# Mutating a nanobody against a DUF1987 protein

The target was a DUF1987 domain-containing protein from a Bacteroidota bacterium.

Target sequence: MNPLSIKGTEDMPEVIMDKENGIFKVSGNSFSDDPISTFKPIFDWVDEYIKAPNSETVLEIKMNYMNTASSKQITELLMRFKKAEAASNVLVKWHYDKMDDDMKFDGETLKAVVQMNFDLLEY

Starting nanobody, numbered sequentially: QVQLVESGGALVQPGGSLRLSCAASGFAVSLYTMRWYRQAPGKEREWVAGMTADRDVISYEDSVKGRFTISRDDARNTVYLQMNSLKPEDTAVYYCNVNIGRQYWGQGTQVTVSS

A model of the two together, with the target as the first chain:
């Protein structure tokens, strides 16, 4: 399965999805007016991955900022990764800056909603 | 209080069949991904089969594909593992598993396949 690599910009997140090396990361900023188009290639990659996932799947989320539409897409991404639980031990690592109360709150809310193994990690 | 109780393990001859049951309490099996694992003597616990809550993903370890079937009875709150064409290498303690914020395991049920 070919890795997915999306270079981040000030408006678009960096994404690394690499099955062979066990790397699943989304980071940076998401201000896109069209986050559905931004996230579609990521969702397509994950939908293929969950058919034959690694035995361990650690998804790392480290956002500096995201608008409300992007938050909905991150939630959808997590729900898609959750489907890998049929064959994989899935863990979400949500990284937030200790000075970013909003990102901490978003992580806590999402942890309660998705019902996945979910670590909140301050940096 | 989450509990999982496996049953149905037995001694069978190669080529035989068994159905394992996992009776769940403290949660609805229809709302969570349910998994079967097994552990042979001196080996690590390994994944065997899993089913998502909405049943859109049902997966099996390669060595059991076509022989084992995971299923679920929501009214009885019970998960099953139908095991056909059993082989000596299927000998293990079988465990039911769910993740509800943390991993929960049953006590296991022993399956022995011996000629």
């Amino acid at each position: 399965m070919n890795p997915l690599s999306i270079k981040g910009t000030e408006d678009m997140p960096e994404v690394i999805m690499d099955k062979e090396n066990g790397i699943f990361k989304v980071s940076g900023n998401s201000f896109s007016d069209d986050p559905i188009s931004t996230f579609k290639p990521i969702f397509d990659w994950v939908d293929e991955y969950i058919k034959a996932p690694n035995s361990e799947t650690v998804l790392e989320i480290k956002m500096n900022y995201m608008n409300t539409a992007s938050s909905k897409q991150i939630t959808e991404l997590l729900m898609r990764f959750k489907k890998a639980e049929a064959a994989s031990n899935v863990l979400v690592k949500w990284h937030y800056d200790k000075m970013d109360d909003d990102m901490k709150f978003d992580g806590e809310t999402l942890k309660a909603v998705v019902q996945m193994n979910f670590d909140l990690l301050e940096y | 209080q989450v509990q999982l109780v496996e049953s149905g393990g037995a001694l069978v001859q190669p080529g035989g069949s068994l159905r394992l049951s996992c009776a769940a309490s403290g949660f609805a099996v229809s709302l969570y991904t349910m998994r079967w694992y097994r552990q042979a003597p001196g080996k690590e616990r390994e994944w065997v089969a899993g089913m998502t809550a909405d049943r859109d993903v049902i997966s099996y370890e390669d060595s059991v594909k076509g022989r084992f079937t995971i299923s679920r009875d929501d009214a009885r709150n019970t998960v099953y593992l139908q095991m056909n064409s059993l082989k000596p290498e299927d000998t293990a303690v079988y465990y039911c598993n769910v993740n509800i914020g943390r991993q929960y395991w049953g006590q296991g049920t022993q399956v022995t396949v011996s000629s």

All structures and effects on binding were computed with a model, and none was measured.

## Trial 1: T52K

The first mutation, T52K in CDR2, scored far below the starting design, our incumbent. The threonine had rested against target K83, and with lysine the nanobody could no longer be placed reliably. A longer, positive side chain probably suited this spot beside another lysine poorly.

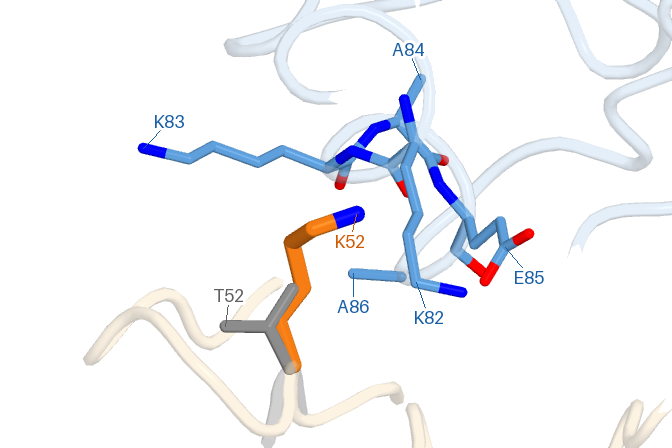
T52K overlaid on the earlier pose near target K82 to A86, with the old side chain gray, the new one orange and target residues blue. Each close-up shows one of several predicted models, with close polar atoms joined by dashes; the description keeps to bonds found in a majority of the models.

## Trial 2: Y32H

Y32H, in CDR1, was predicted to be neutral, and the incumbent stayed. The tyrosine had made no consistent contact, and the histidine only grazed target Q115. Apparently neither ring contributed much at this edge of the interface.

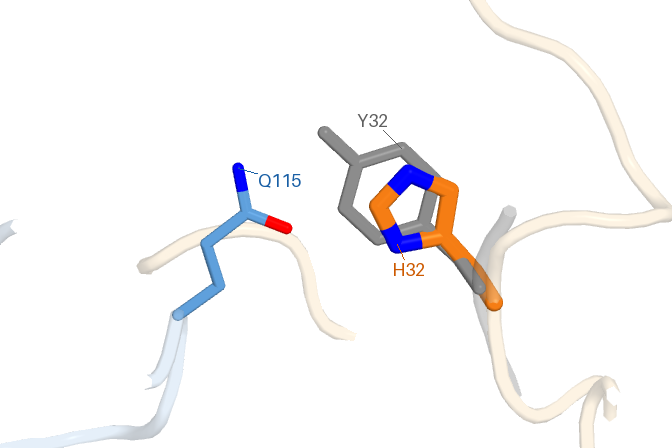
Y32H beside target Q115.

## Trial 3: T33I and R102K

Together, T33I in CDR1 and R102K in CDR3 were predicted to destabilize the complex greatly. T33 had leaned on target E85, whereas R102 had no regular partner, and the variant had no dependable binding mode. Extra bulk at position 33 was the likelier cause, though the pair left that unproven.

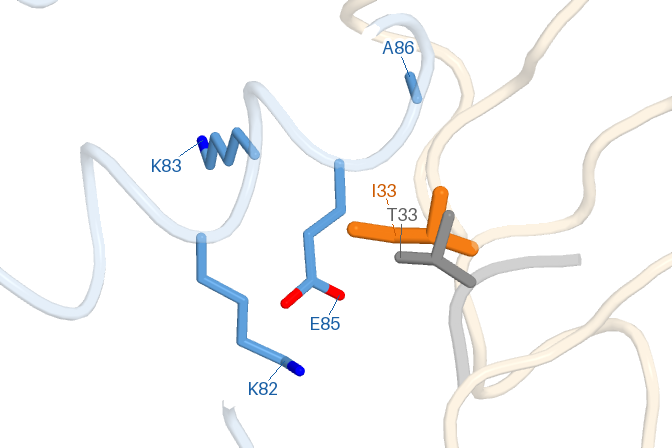
T33I with target K82, K83, E85 and A86.

## Trial 4: G50I

The predicted effect of G50I, in CDR2, was strongly negative. The glycine had just brushed target A86, and isoleucine left the nanobody's placement uncertain. Glycine has only a hydrogen for a side chain, so its faint contact may have marked a space too tight for a large residue.

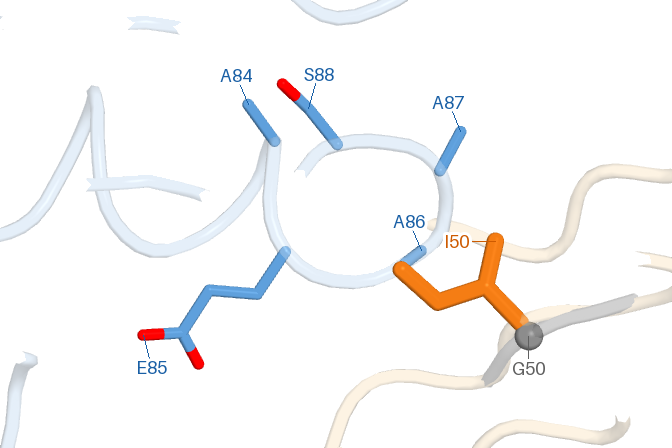
G50I superimposed on the earlier pose, with target A84 to S88.

## Trial 5: T33S and T52R

Combining T33S in CDR1 with T52R in CDR2 gave a variant that scored far below the incumbent. The threonines had touched target E85 and K83, respectively, and no convincing complex emerged without them. As in trial 1, a long cation near target K83 was a plausible problem, although losing the methyl group at position 33 could also have mattered.

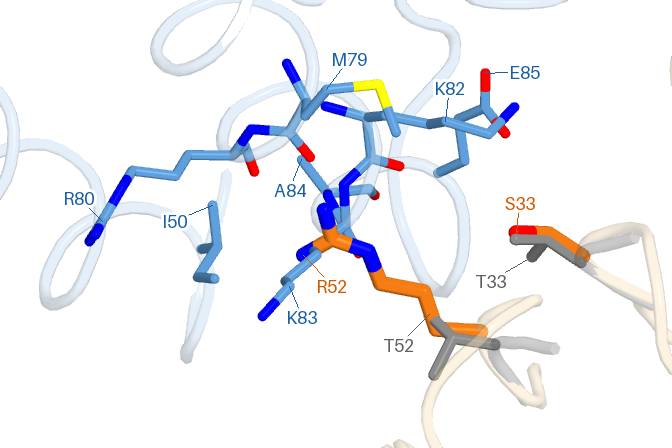
T52R and T33S overlaid on the earlier pose, near target residues including K82, K83 and E85.

## Trial 6: N99T

N99T, in CDR3, was predicted to be beneficial, and the variant became the incumbent. The asparagine's hydrogen bond to target N117 gave way to threonine packing against target M116 and N117.

Elsewhere, binder Y37 gained a hydrogen bond to target N89, binder D54 a salt bridge to target K83, and binder G101 a backbone-to-backbone hydrogen bond with target Q115. Binder R35 lost its packing against target A86. The compact, branched threonine may have let the surrounding interface settle more closely.

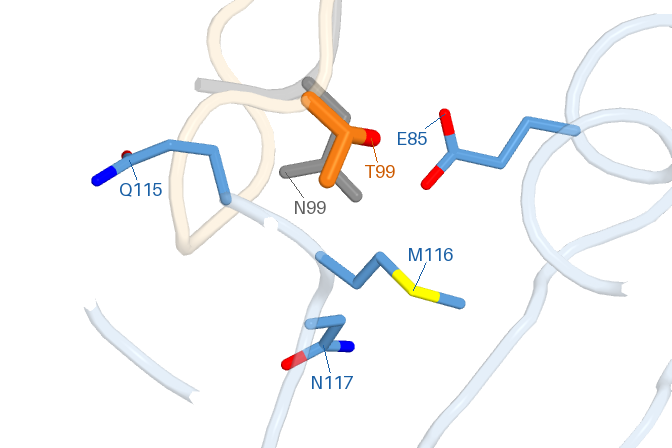
N99T with target E85, Q115, M116 and N117.

## Trial 7: T99I

At the same position, T99I scored above the incumbent and was carried forward. Packing shifted from target M116 and N117 to target E85. Isoleucine kept the branched shape while dropping the hydroxyl, and its nonpolar surface may have suited the carbon stem of the glutamate.

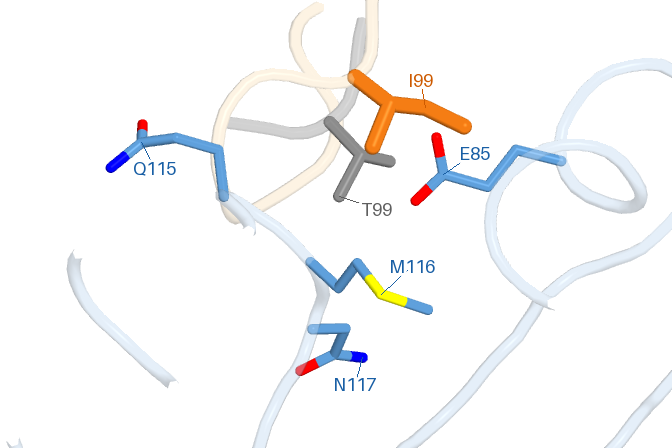
T99I among target E85, Q115, M116 and N117.

## Trial 8: T33H and T52V

T33H in CDR1 and T52V in CDR2 were jointly predicted to be highly deleterious. In the incumbent, T33 lay against target E85 and A86, and T52 against target K83; the variant found no well-defined position. The histidine ring may have been too large, or valine may have lacked a useful hydroxyl, but the trial could not separate these explanations.

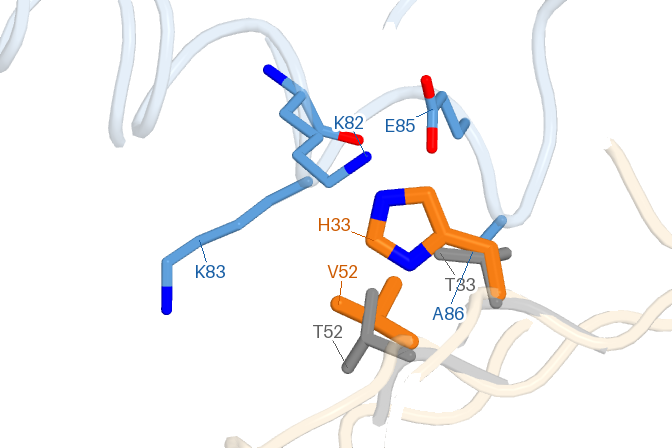
T33H and T52V placed on the earlier pose, with target K82, K83, E85 and A86.

## Trial 9: D56N and V57D

The neighboring CDR2 mutations D56N and V57D had a large negative predicted effect. D56 had packed against target K83 and formed a salt bridge with it, while V57 had contacted target A86. Moving the negative charge one residue along left no trustworthy arrangement, perhaps because it both broke an ion pair and put a carboxylate beside a nonpolar surface.

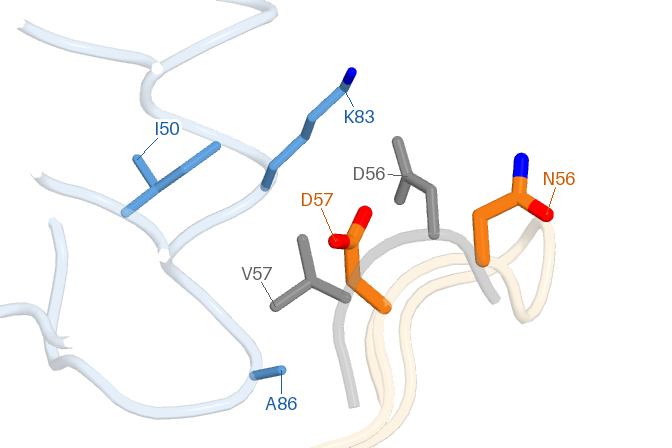
V57D and D56N with target I50, K83 and A86.

## Trial 10: T52A and G101S

With T52A in CDR2 and G101S in CDR3, the design scored far below the incumbent. Alanine still reached target K83. The glycine's backbone hydrogen bonds with target Q115 and N117, however, were replaced by glancing contacts along that loop.

Binder D56 also lost its packing against target K83, and binder Q103 its hydrogen bond to target N89, although binder V57 gained contact with target I50. Serine may have disfavored the backbone shape needed for pairing, but T52A could have shared the blame.

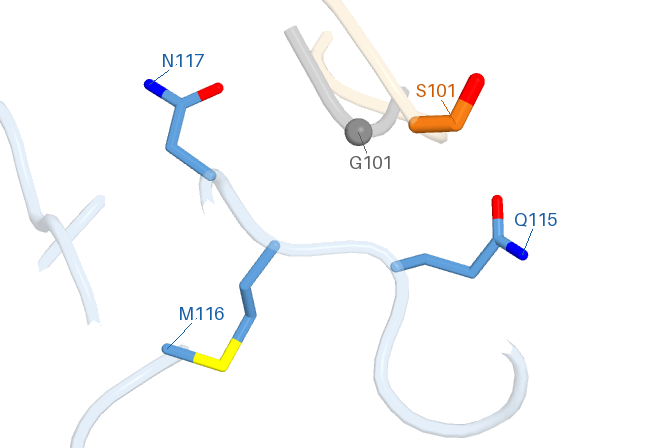
G101S alongside target Q115, M116 and N117.

## Trial 11: I58A

I58A, in CDR2, was predicted to destabilize the complex severely. Neither side chain engaged the target consistently, so direct contacts did not explain the result. Nearby, binder D54 lost its salt bridge and binder D56 its packing, both with target K83, while binder Y32 gained contact with target Q115. The isoleucine may have supported CDR2 from within the nanobody.

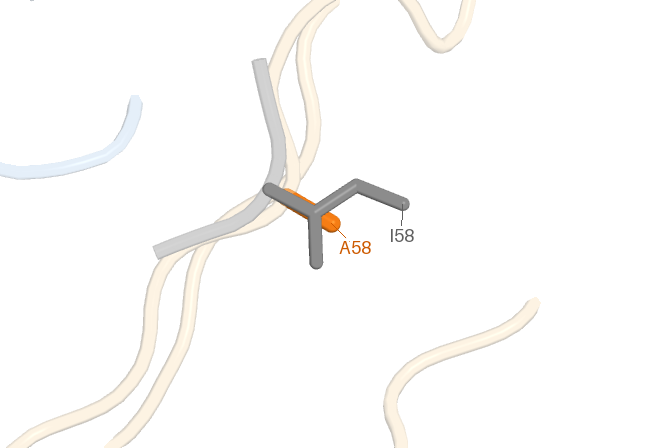
I58A, with no target residue near enough to be drawn.

## Trial 12: G50F

For G50F, in CDR2, the predicted effect was sharply negative. Where glycine had lightly touched target A86, phenylalanine left the complex without a reliable geometry. Taken with G50I, this suggested that there was no room for bulk here, whether branched or aromatic.

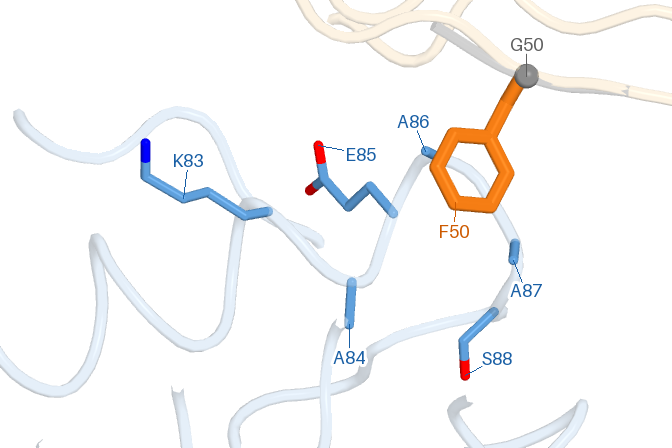
G50F overlaid on the earlier pose, with target K83 to S88.

## Trial 13: D56V

The single CDR2 mutation D56V scored far below the incumbent. Both the salt bridge and the packing with target K83 disappeared, and valine found no lasting partner. This isolated position 56, as trial 9 had not, and supported the idea that its negative charge mattered.

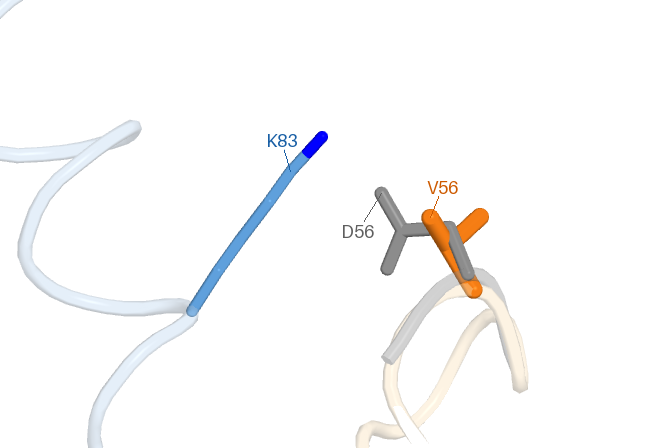
D56V near target K83.

## Trial 14: T33I and V57M

Pairing T33I in CDR1 with V57M in CDR2 was predicted to be strongly deleterious. T33 had fitted against target E85 and A86, and V57 against target A86; with both enlarged, the nanobody had no clear placement. Crowding was a reasonable inference, and T33I had also appeared in trial 3, but neither trial tested it alone.

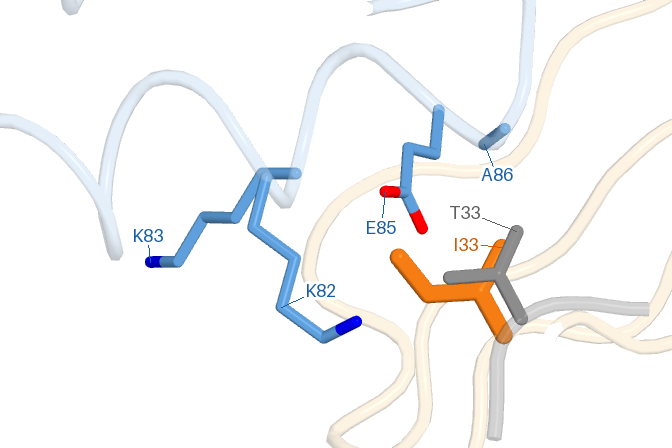
T33I beside target K82, K83, E85 and A86.

## Trial 15: Y32H and G101W

Y32H in CDR1 and G101W in CDR3 were together predicted to stabilize the complex, and both entered the incumbent. The histidine again merely skimmed target Q115. The tryptophan kept glycine's backbone hydrogen bonds with target Q115 and N117, added one to the backbone of target K111, and lay against target K111, A112 and Q115.

Since Y32H alone had been neutral in the starting design, G101W probably supplied the gain, with its broad ring covering the end of a target helix. It also showed that backbone pairing here did not require glycine.

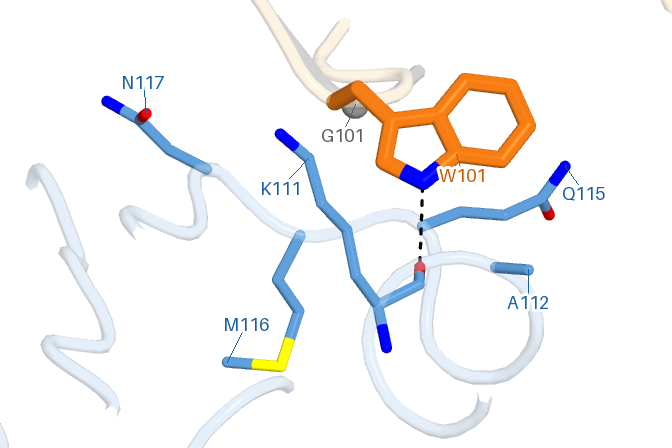
G101W with target K111, A112, Q115, M116 and N117.

## Trial 16: R35I and M51A

The variant carrying R35I in CDR1 and M51A in CDR2 scored far below the incumbent. R35 had hydrogen-bonded to target N89 and the backbones of target E85 and S88, and had rested on target A86, which M51 only grazed.

The nanobody now adopted a different pose, with I35 against target T109 and A51 faintly touching target V113. Losing arginine's hydrogen bonds probably removed an anchor, though M51A may also have disturbed CDR2.

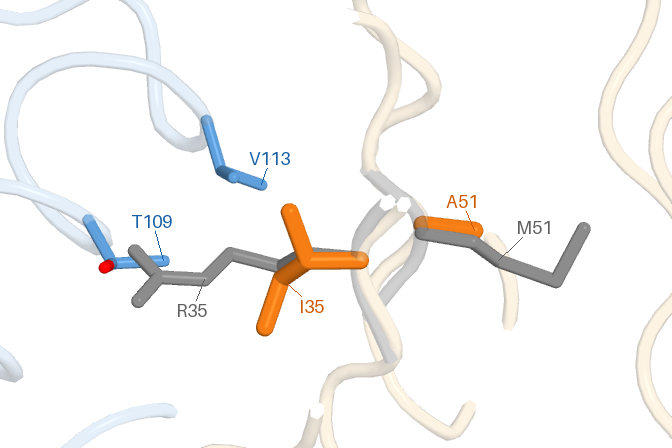
R35I and M51A near target T109 and V113, with the old binder superimposed on the new pose.

## Trial 17: H32S and W101D

The predicted effect of H32S in CDR1 with W101D in CDR3 was negative. Serine gave up histidine's slight contact with target Q115. Aspartate lost the tryptophan's packing and hydrogen bonds, and only brushed target M116 and N117. Those larger losses pointed to position 101 as the likelier cause, and the incumbent was kept.

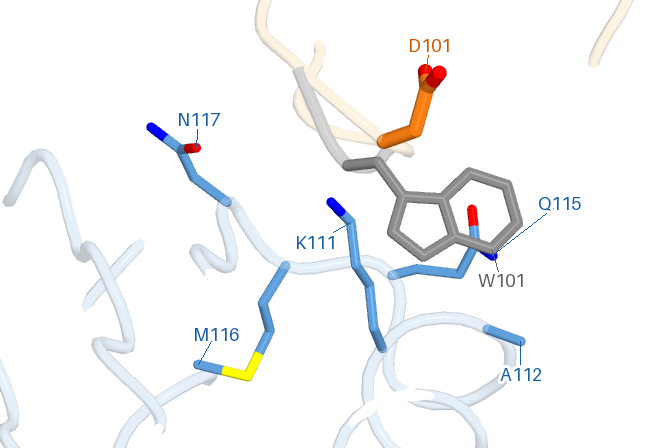
W101D among target K111, A112, Q115, M116 and N117.

## Trial 18: T33N and I99V

T33N in CDR1 with I99V in CDR3 scored above the incumbent, and both were kept. Asparagine retained threonine's packing against target E85, though not A86, and added hydrogen bonds to target E85 and the backbone of target K82. Valine, like isoleucine, sat against target E85.

Binder V57 and I100 gained packing against target I50 and Q115, respectively. Binder D56 lost its packing against target K83, and binder W101 its backbone bond with target N117. The amide's new hydrogen bonds offered a plausible explanation, but the smaller valine may also have eased the fit.

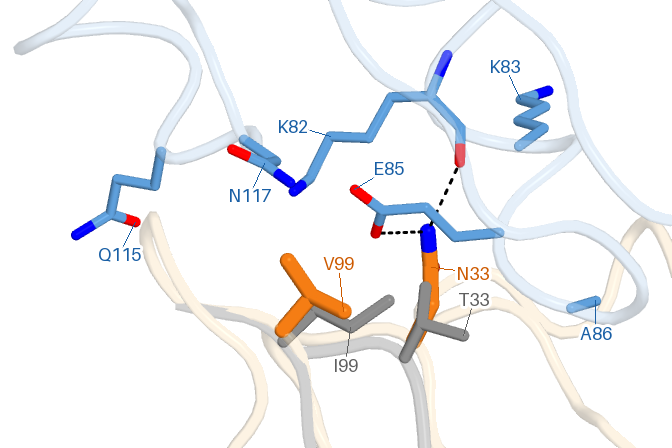
T33N and I99V with target K82, K83, E85, A86, Q115 and N117.

## The resulting design and what the predictions favored

The best design came from trial 18. It carried Y32H, T33N, N99V and G101W, scored far above the start, and had a confidently predicted interface.

Final sequence: QVQLVESGGALVQPGGSLRLSCAASGFAVSLHNMRWYRQAPGKEREWVAGMTADRDVISYEDSVKGRFTISRDDARNTVYLQMNSLKPEDTAVYYCNVVIWRQYWGQGTQVTVSS

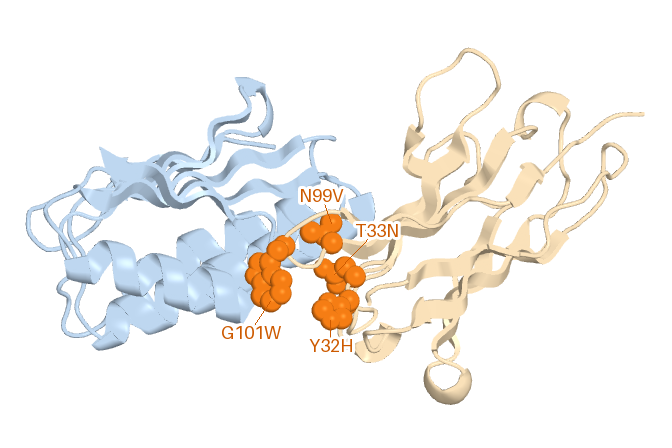
The final complex, with the target pale blue, the binder pale orange and side chains that differ from the start as orange spheres.

Around target K82 to N89, the predictions favored keeping the binder's polar network. R35, Y37 and Q103 hydrogen-bonded to target N89, with R35 also holding the target backbone, while framework W47 covered target A86 and A87. Acidic D54 and D56 paired with target K83 beside a compact T52, and nonpolar V57 met target I50. Of these, Y37, W47, D54 and Q103 were never mutated, so their roles rested on modelled contacts alone.

The predictions also favored a branched, nonpolar residue at binder position 99 and, in paired mutations, a small hydrogen-bonding amide at 33 and a tryptophan at 101 that reached target K111 and A112 while preserving backbone pairing with target Q115.

They argued against bulk at binder position 50, long positive side chains at 52, removing the acid at 56 and trimming I58, despite its lack of steady target contact. With less certainty, because the mutations came in pairs, they also disfavored replacing R35, placing isoleucine or histidine at 33, and placing serine or aspartate at 101.